# A helical minibinder against the RteC protein

The site considered here, on the RteC protein of Odoribacteraceae, poses a problem of mixed chemistry. Its helices expose a long stretch of nonpolar side chains interspersed with amides and charges, and a binder must cover the former without stranding the latter away from water. All structures and changes in binding described here are computed predictions, not measurements.

The target sequence, possibly one domain of the protein, is MILLSTHQKIETKTLEKAYVQFVNKLQVFINNSSDLATSYFLIHYTRIELEAILKKDTTNNIILNKTLSIINVALECLKLSVLIETKTLKIKKPLRWTADLCNAVEIIYALFHSKCINNGEVTIKQLAELFEKAFNINLNNISLLYIQIRSRVGERTTFLRRLTDNLNKAMLEKDK

The starting design, a 64-residue minibinder with two helices joined by a loop, is MSEEQRERRRQRRALYGKLERARRLLMSKAEFAGWSEEERRELLRPFERRMAEIMAKLDAHLRQ

Backbone model:
């Protein structure tokens, strides 16, 4: 990297050879790097030095601009690699909702009306978005699903009752 | 394939290789964690779009 910046005043043929050598060294550096953040910083520092040289000396613009172009591609590769590695570290077993969507809506409206989240300073939309992200489900039709719950003949909150009964049974079983 | 084309392919693979390795690891970890094929495809979609943009820039640069 430093060799290329010191050759800007040398004949074009020598600079082209330095450019090829730089590209080869850059790829070896990227492929062998174990610390992407440090690698990004060092390559970015090299870019800043080359930009400063380009501003001072307009000779050999073509080779310096080619060098900056490949450095920019390398920086883009490193940035995307970091983003992908960060995402990889956050991969967890997915949680999936395996009950009816109406059952999720029944819970959402129960939480909303209980005012137990943010002292009631929460919207149905916010709670729906939370459930969509947590369980990877689509609640775009939540208003229609709530109408279905309200339209039930007899008991409207059948899922909440089922949750209550199942929890009570589990606690009784634990006591045995 | 010409010698010049082989050299471009080597340079392309060398500069892109770390990114391809990171992509493969993400997909492998998501598969092992139980993500469905559709879920993995959606996970990768924004990264693949950006990877294609970077590849196009690299290919254009190497043709100079």
């Amino acid at each position: 990297m430093i060799l290329l910046s010191t050759h800007q005043k040398i004949e074009t043929k020598t600079l082209e050879k330095a450019y090829v050598q730089f590209v080869n060294k850059l790829q070896v550096f990227i492929n062998n790097s174990s610390d992407l953040a440090t690698s990004y910083f060092l390559i970015h520092y090299t870019r800043i030095e080359l930009e400063a040289i380009l501003k001072k000396d307009t000779t050999n613009n073509i080779i310096l601009n080619k060098t900056l172009s490949i450095i920019n591609v390398a920086l883009e590769c490193l940035k995307l690699s970091v983003l992908i590695e960060t995402k990889t570290l956050k991969i967890k077993k997915p949680l999936r909702w395996t009950a009816d969507l109406c059952n999720a809506v029944e819970i959402i409206y129960a939480l909303f009306h209980s005012k137990c989240i943010n002292n009631g300073e929460v919207t149905i939309k916010q709670l729906a978005e939370l459930f969509e992200k947590a369980f990877n489900i689509n609640l775009n039709n939540i208003s229609l699903l709530y109408i279905q719950i309200r339209s039930r003949v007899g008991e409207r909150t059948t899922f909440l009752r089922r949750l209550t009964d199942n929890l009570n049974k589990a606690m009784l079983e634990k006591d045995k | 394939m010409s010698e010049e084309q082989r050299e471009r392919r080597r340079q392309r693979r060398a500069l892109y290789g770390k990114l391809e390795r990171a992509r493969r690891l993400l997909m492998s970890k998501a598969e092992f964690a139980g993500w469905s094929e559709e879920e993995r495809r959606e996970l990768l979609r924004p990264f693949e779009r950006r990877m294609a943009e970077i590849m196009a820039k690299l290919d254009a640069h190497l043709r100079q």

Each candidate is compared with its parent, the best design up to that point. Edited residues always belong to the binder, and the residues they touch to the target.

## The contact faces of both helices

The first candidate changes alanine 22 to glutamine, leucine 26 to asparagine and histidine 61 to threonine. Binder Ala22 and Leu26 cover the area around target Ile84, while His61 hydrogen-bonds to Tyr19 and Ser69. The combination is predicted to be strongly unfavorable for binding. No reliable pose emerges, plausibly because amides now face a nonpolar patch.

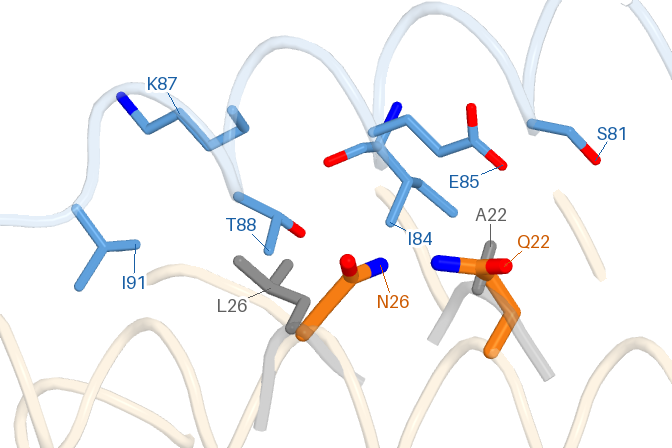
Leucine 26 to asparagine and alanine 22 to glutamine are overlaid on the parent's pose near target Ile84 and Ile91, with old side chains gray, new ones orange and target residues blue. Throughout, dashed lines are the polar contacts of just the one model drawn; the text goes by what most predictions agree on, which may be fewer bonds.

Binding is next evaluated for glutamine 11 to leucine, arginine 23 to leucine and isoleucine 54 to valine. Gln11 and Arg23 only graze target Val23 and Ile84, respectively, and Ile54 rests on Glu76, Cys77 and Leu80. The edits greatly help predicted binding, and this candidate becomes the parent. Leu11 nestles among target Val23, Leu26, Gln27 and Ile70, Leu23 settles on Ile84, and Val54 gives up Leu80. Added nonpolar burial probably explains the gain, although no edit is isolated.

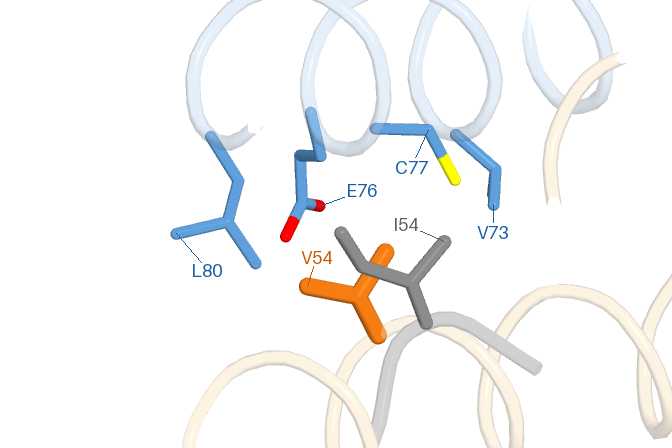
Isoleucine 54 to valine is shown beside target Glu76, Cys77 and Leu80.

In this parent, Glu4 forms a salt bridge with target Lys66, Leu15 touches Ile30, Ala74 and Cys77, and Leu58 touches Val73. Following glutamate 4 to arginine, leucine 15 to methionine and leucine 58 to isoleucine, the complex shows impaired predicted binding. Arg4 brings positive charge near Lys66, Met15 lies on Val73 and Cys77, and Ile58 scarcely reaches Val73. Repulsion and altered packing may both contribute.

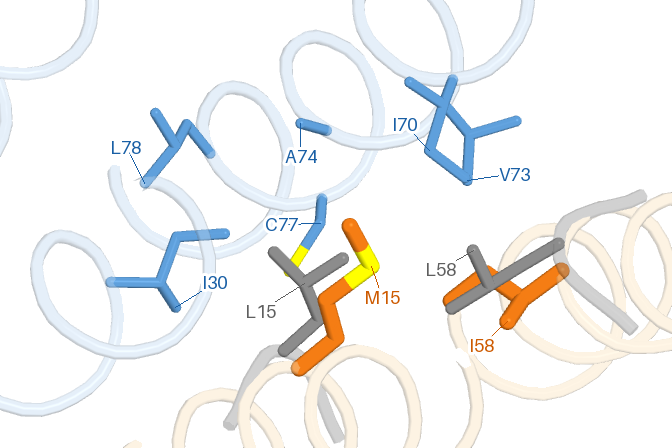
Leucine 15 to methionine and leucine 58 to isoleucine appear with target Ile30, Val73 and Cys77.

Lysine 29 to alanine, arginine 50 to methionine and leucine 62 to isoleucine alter the residues lying on target Thr88 and Ile91, on Leu80, and on Ile70, respectively. The set is computed to be highly unfavorable for binding. The binder cannot be placed with confidence, perhaps partly because alanine lacks the reach of lysine.

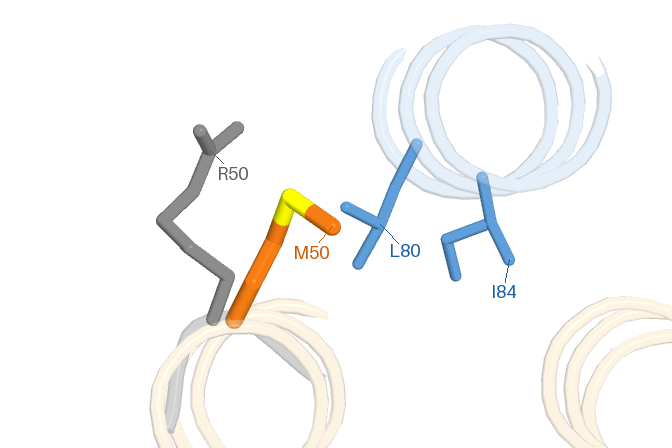
Arginine 50 to methionine is overlaid on the parent's pose near target Leu80 and Ile84.

Binding is evaluated for leucine 11 to valine, alanine 33 to arginine and lysine 57 to leucine. Leu11 occupies the patch around target Val23, Ala33 skims the loop from Ile91 to Pro94, and Lys57 pairs with Glu76. The edits badly hurt predicted binding and leave no dependable pose. A shorter side chain at 11 and the missing salt bridge are plausible causes.

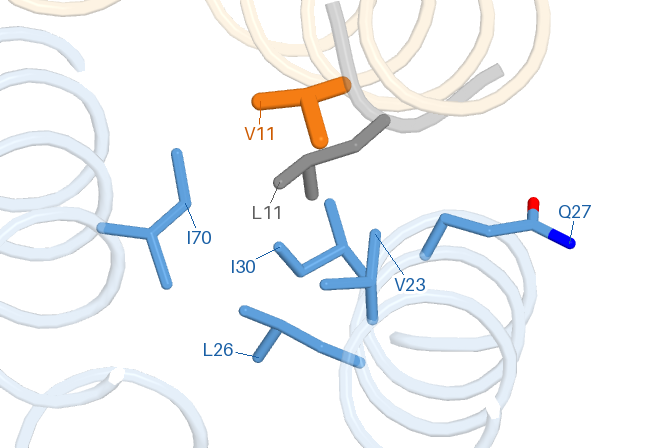
Leucine 11 to valine is overlaid on the parent's pose near target Val23, Leu26 and Ile70.

Binder Leu15 and Ala22 face nonpolar surface at target Ala74 and Ile84, whereas Phe32 has no consistent partner. Following leucine 15 to histidine, alanine 22 to arginine and phenylalanine 32 to leucine, modelled binding is severely impaired. The pose is uncertain, but burying a polar ring and a bulky cation would probably be costly.

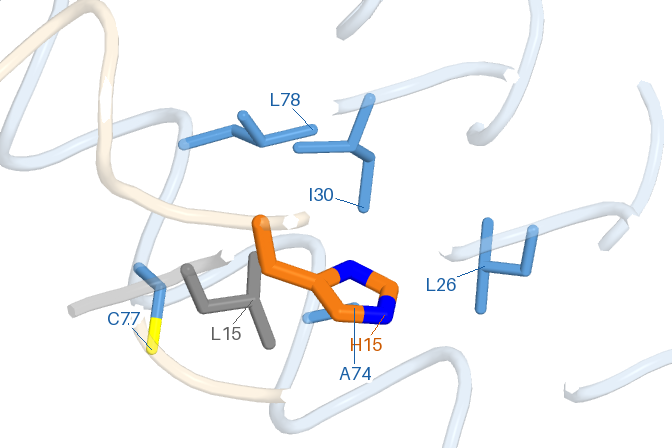
Leucine 15 to histidine is overlaid on the parent's pose near target Ile30, Ala74 and Cys77.

Glutamate 4 to arginine, leucine 11 to alanine and arginine 50 to proline replace partners of target Lys66, the Val23 patch and Leu80, respectively. Together they are predicted to be very unfavorable for binding, and no clear pose results. Each is suspect, since arginine reverses a charge, alanine removes nonpolar surface and proline interrupts helical hydrogen bonding.

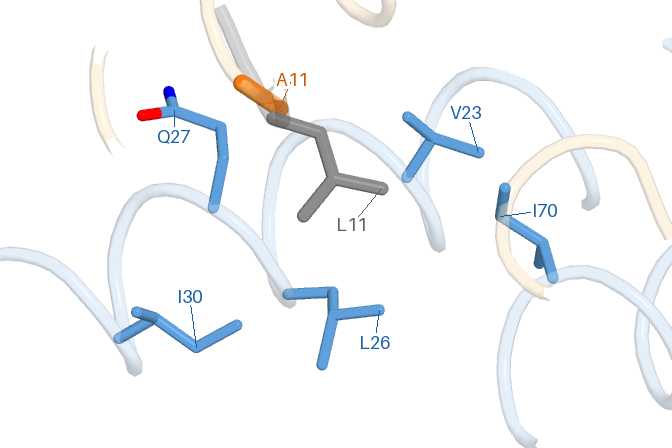
Leucine 11 to alanine is overlaid on the parent's pose near target Val23, Gln27 and Ile70.

## Around target Lys87 and Ile91, and along the helices

Binding is evaluated for alanine 14 to leucine and phenylalanine 47 to methionine, where Ala14 touches target Ile30 and Phe47 lies against Ile84 and Lys87. The pair hurts predicted binding. Leu14 adds Gln27 and Asn31, and Met47 trades Ile84 for Leu83. Binder Leu11 and Lys18 lose contacts, so crowding by Leu14 may matter alongside the loss of the aromatic ring.

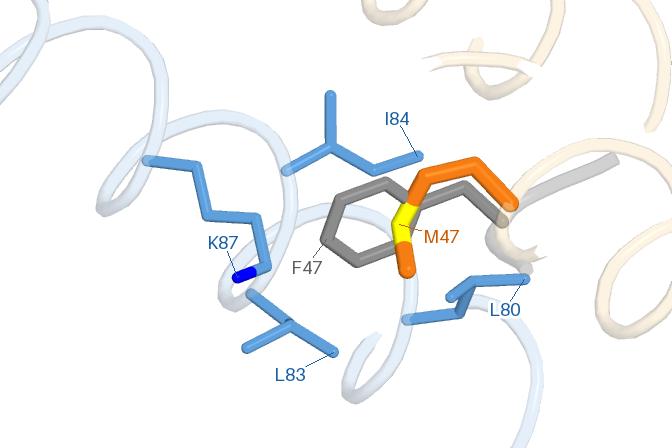
Phenylalanine 47 to methionine is shown with target Leu83, Ile84 and Lys87.

Binder Glu7 touches target Val23 and hydrogen-bonds to Asn24, while Leu43 leans on Lys87. Following glutamate 7 to alanine and leucine 43 to proline, the complex shows greatly impaired predicted binding. The binder shifts, with Ala7 keeping only Val23 and Pro43 meeting Ile91. Distortion of the second helix by proline is the likelier cause.

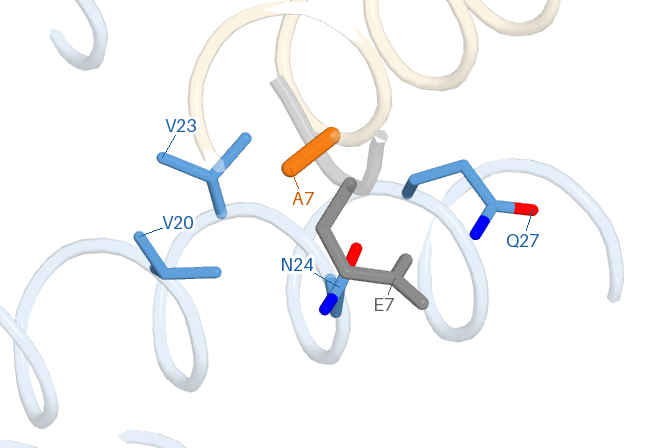
Glutamate 7 to alanine is shown beside target Val23 and Asn24.

Another candidate combines leucine 26 to glycine, lysine 29 to tyrosine and histidine 61 to asparagine. Binder Leu26 spans target Ile84, Lys87, Thr88 and Ile91, Lys29 shares Thr88 and Ile91, and His61 touches Ser69 and Val73. The combination is expected to be strongly unfavorable for binding. No trustworthy pose is found, and glycine may both empty the patch and loosen the helix.

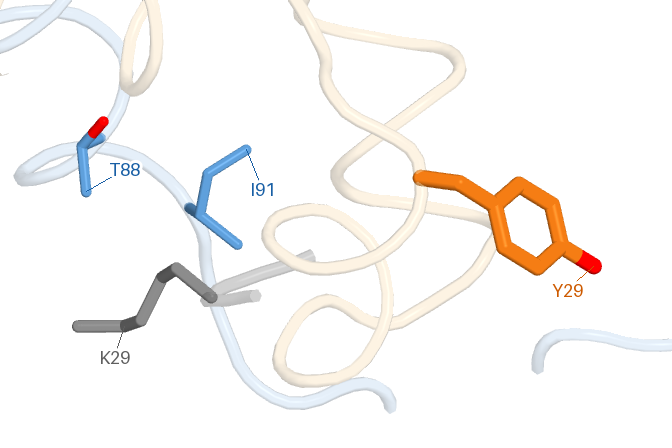
Lysine 29 to tyrosine is overlaid on the parent's pose near target Thr88 and Ile91.

Binding is evaluated for lysine 29 to phenylalanine and arginine 50 to valine, which replace long side chains lying on target Thr88 and Ile91 and on Leu80. The pair sharply hurts computed binding and leaves the pose unresolved. Flexible chains with charged tips may suit these positions better than purely nonpolar groups.

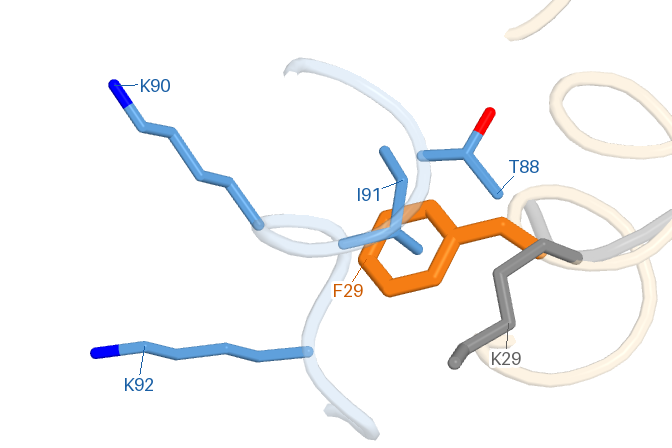
Lysine 29 to phenylalanine is overlaid on the parent's pose near target Thr88, Ile91 and Lys92.

## Around target Gln27, Val73 and Cys77

Binder Arg10 lies along target Gln27, and Val54 against Glu76 and Cys77. Following arginine 10 to asparagine and valine 54 to asparagine, predicted binding is much weaker. There is no reliable pose to inspect, but an amide at 54 might shed water without finding replacement hydrogen bonds.

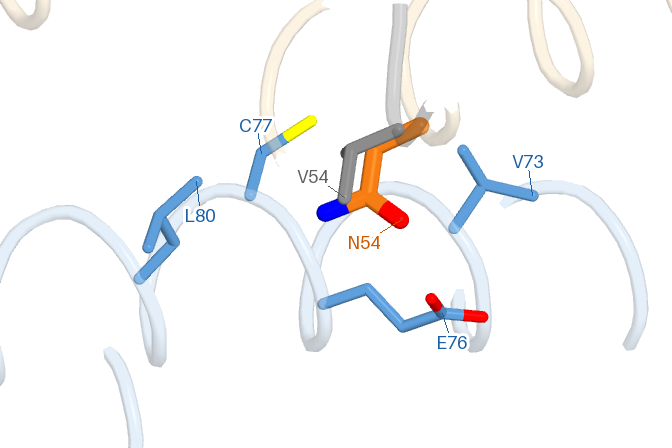
Valine 54 to asparagine is overlaid on the parent's pose near target Glu76 and Cys77.

Alanine 14 to leucine, beside target Ile30, is now paired with histidine 61 to tyrosine, beside Ser69 and Val73. The pair is predicted to be unfavorable for binding. Tyr61 hydrogen-bonds to Tyr19 and touches Ser69 and Ile70, while Leu14 again adds Gln27 and Asn31. Binder Arg10, Leu11 and Lys18 lose contacts, which strengthens the suspicion of crowding at 14.

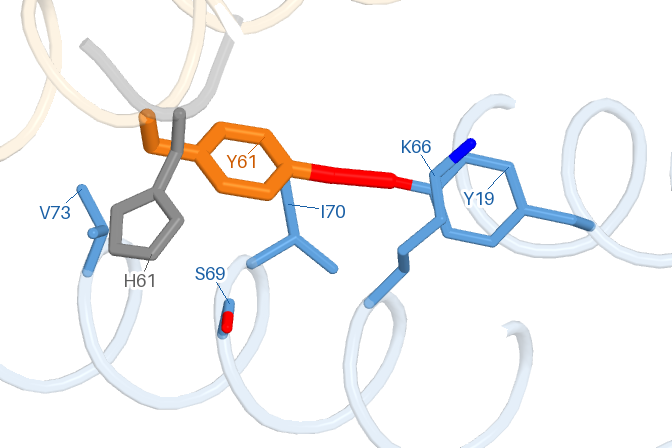
Histidine 61 to tyrosine is shown with target Tyr19, Ser69 and Ile70.

Binding is evaluated for glutamate 7 to glutamine, arginine 10 to asparagine and lysine 29 to histidine. The old residues touch target Val23 and Asn24, Gln27, and Thr88 and Ile91, respectively. The edits neither appreciably help nor hurt predicted binding, and the parent stays. Gln7 adds Val20 but loses the Asn24 hydrogen bond, Asn10 keeps Gln27, and His29 keeps only Thr88. The tolerance of Asn10 here suggests that Asn54 caused the earlier loss.

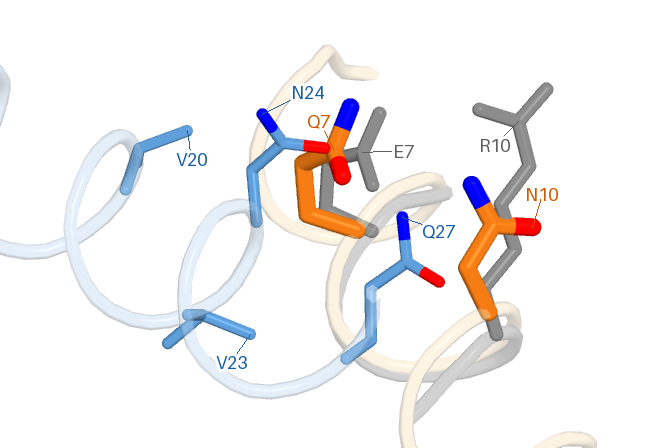
Glutamate 7 to glutamine and arginine 10 to asparagine appear with target Val20, Asn24 and Gln27.

The parent's Glu7 hydrogen-bonds to target Asn24, and Pro46 makes no lasting contact. Following glutamate 7 to alanine and proline 46 to arginine, the complex shows improved predicted binding, and both edits are carried forward. Ala7 touches Val23, binder Arg10 takes over the hydrogen bond to Asn24, and binder Lys18 and Met51 gain contacts with Asn31 and Leu80, though binder Leu23 leaves Ile84. Arg46 sits near the like-charged Lys87, which does not explain a gain. Removing proline may instead steady the second helix.

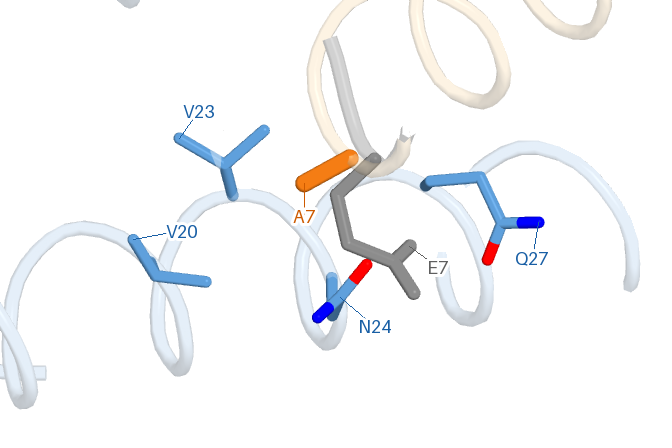
Glutamate 7 to alanine is shown with target Val23, Asn24 and Gln27.

In the new parent, Val54 touches target Glu76, Cys77 and Leu80, and Leu58 touches Val73. Valine 54 to isoleucine with leucine 58 to isoleucine is roughly neutral for predicted binding, and neither edit is kept. Both positions retain their partners, suggesting some latitude among similar aliphatic side chains.

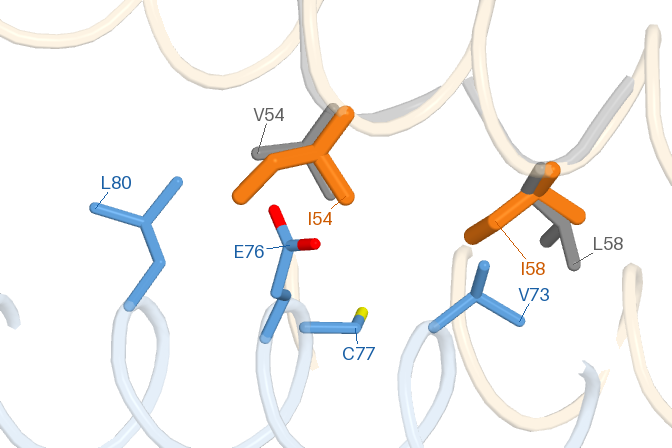
Valine 54 to isoleucine and leucine 58 to isoleucine appear with target Val73, Cys77 and Leu80.

## The interface as a whole

The best design carries glutamine 11 to leucine, arginine 23 to leucine, isoleucine 54 to valine, glutamate 7 to alanine and proline 46 to arginine. Its interface is confidently modelled, and its predicted binding is far better than that of the start.

Its sequence is MSEEQRARRRLRRALYGKLERALRLLMSKAEFAGWSEEERRELLRRFERRMAEVMAKLDAHLRQ

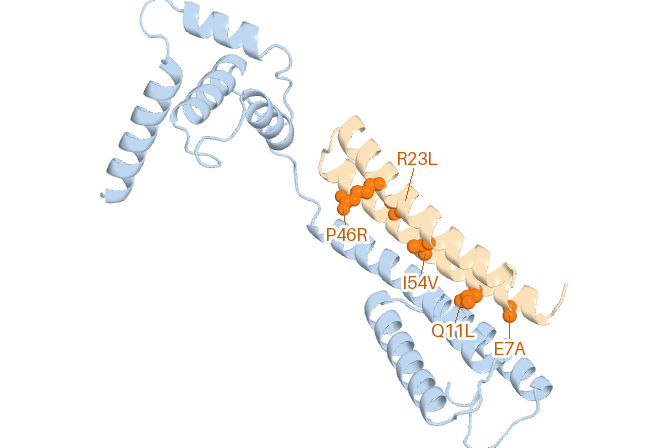
The whole complex shows the target in pale blue and the binder in pale orange, with side chains that differ from the start as orange spheres.

The predictions favor a continuous nonpolar face, although the grouped edits leave individual roles inferred. On the binder, this means leucine at 11 and 15 against target Val23, Ile30 and Ala74, small residues at 14 and 22, Leu26 and Phe47 around target Ile84, and aliphatic side chains at 54 and 58. Binder Leu19 and Trp35 extend this face but are never edited.

At the margins, the predictions favor binder Glu4 and Lys57 opposite target Lys66 and Glu76, and long, polar-tipped side chains at 29 and 50, while alanine suffices at 7. They disfavor polar groups within the nonpolar face, shortened leucines at 11 and 26, added bulk at 14, a positive charge at 4, and proline in the second helix.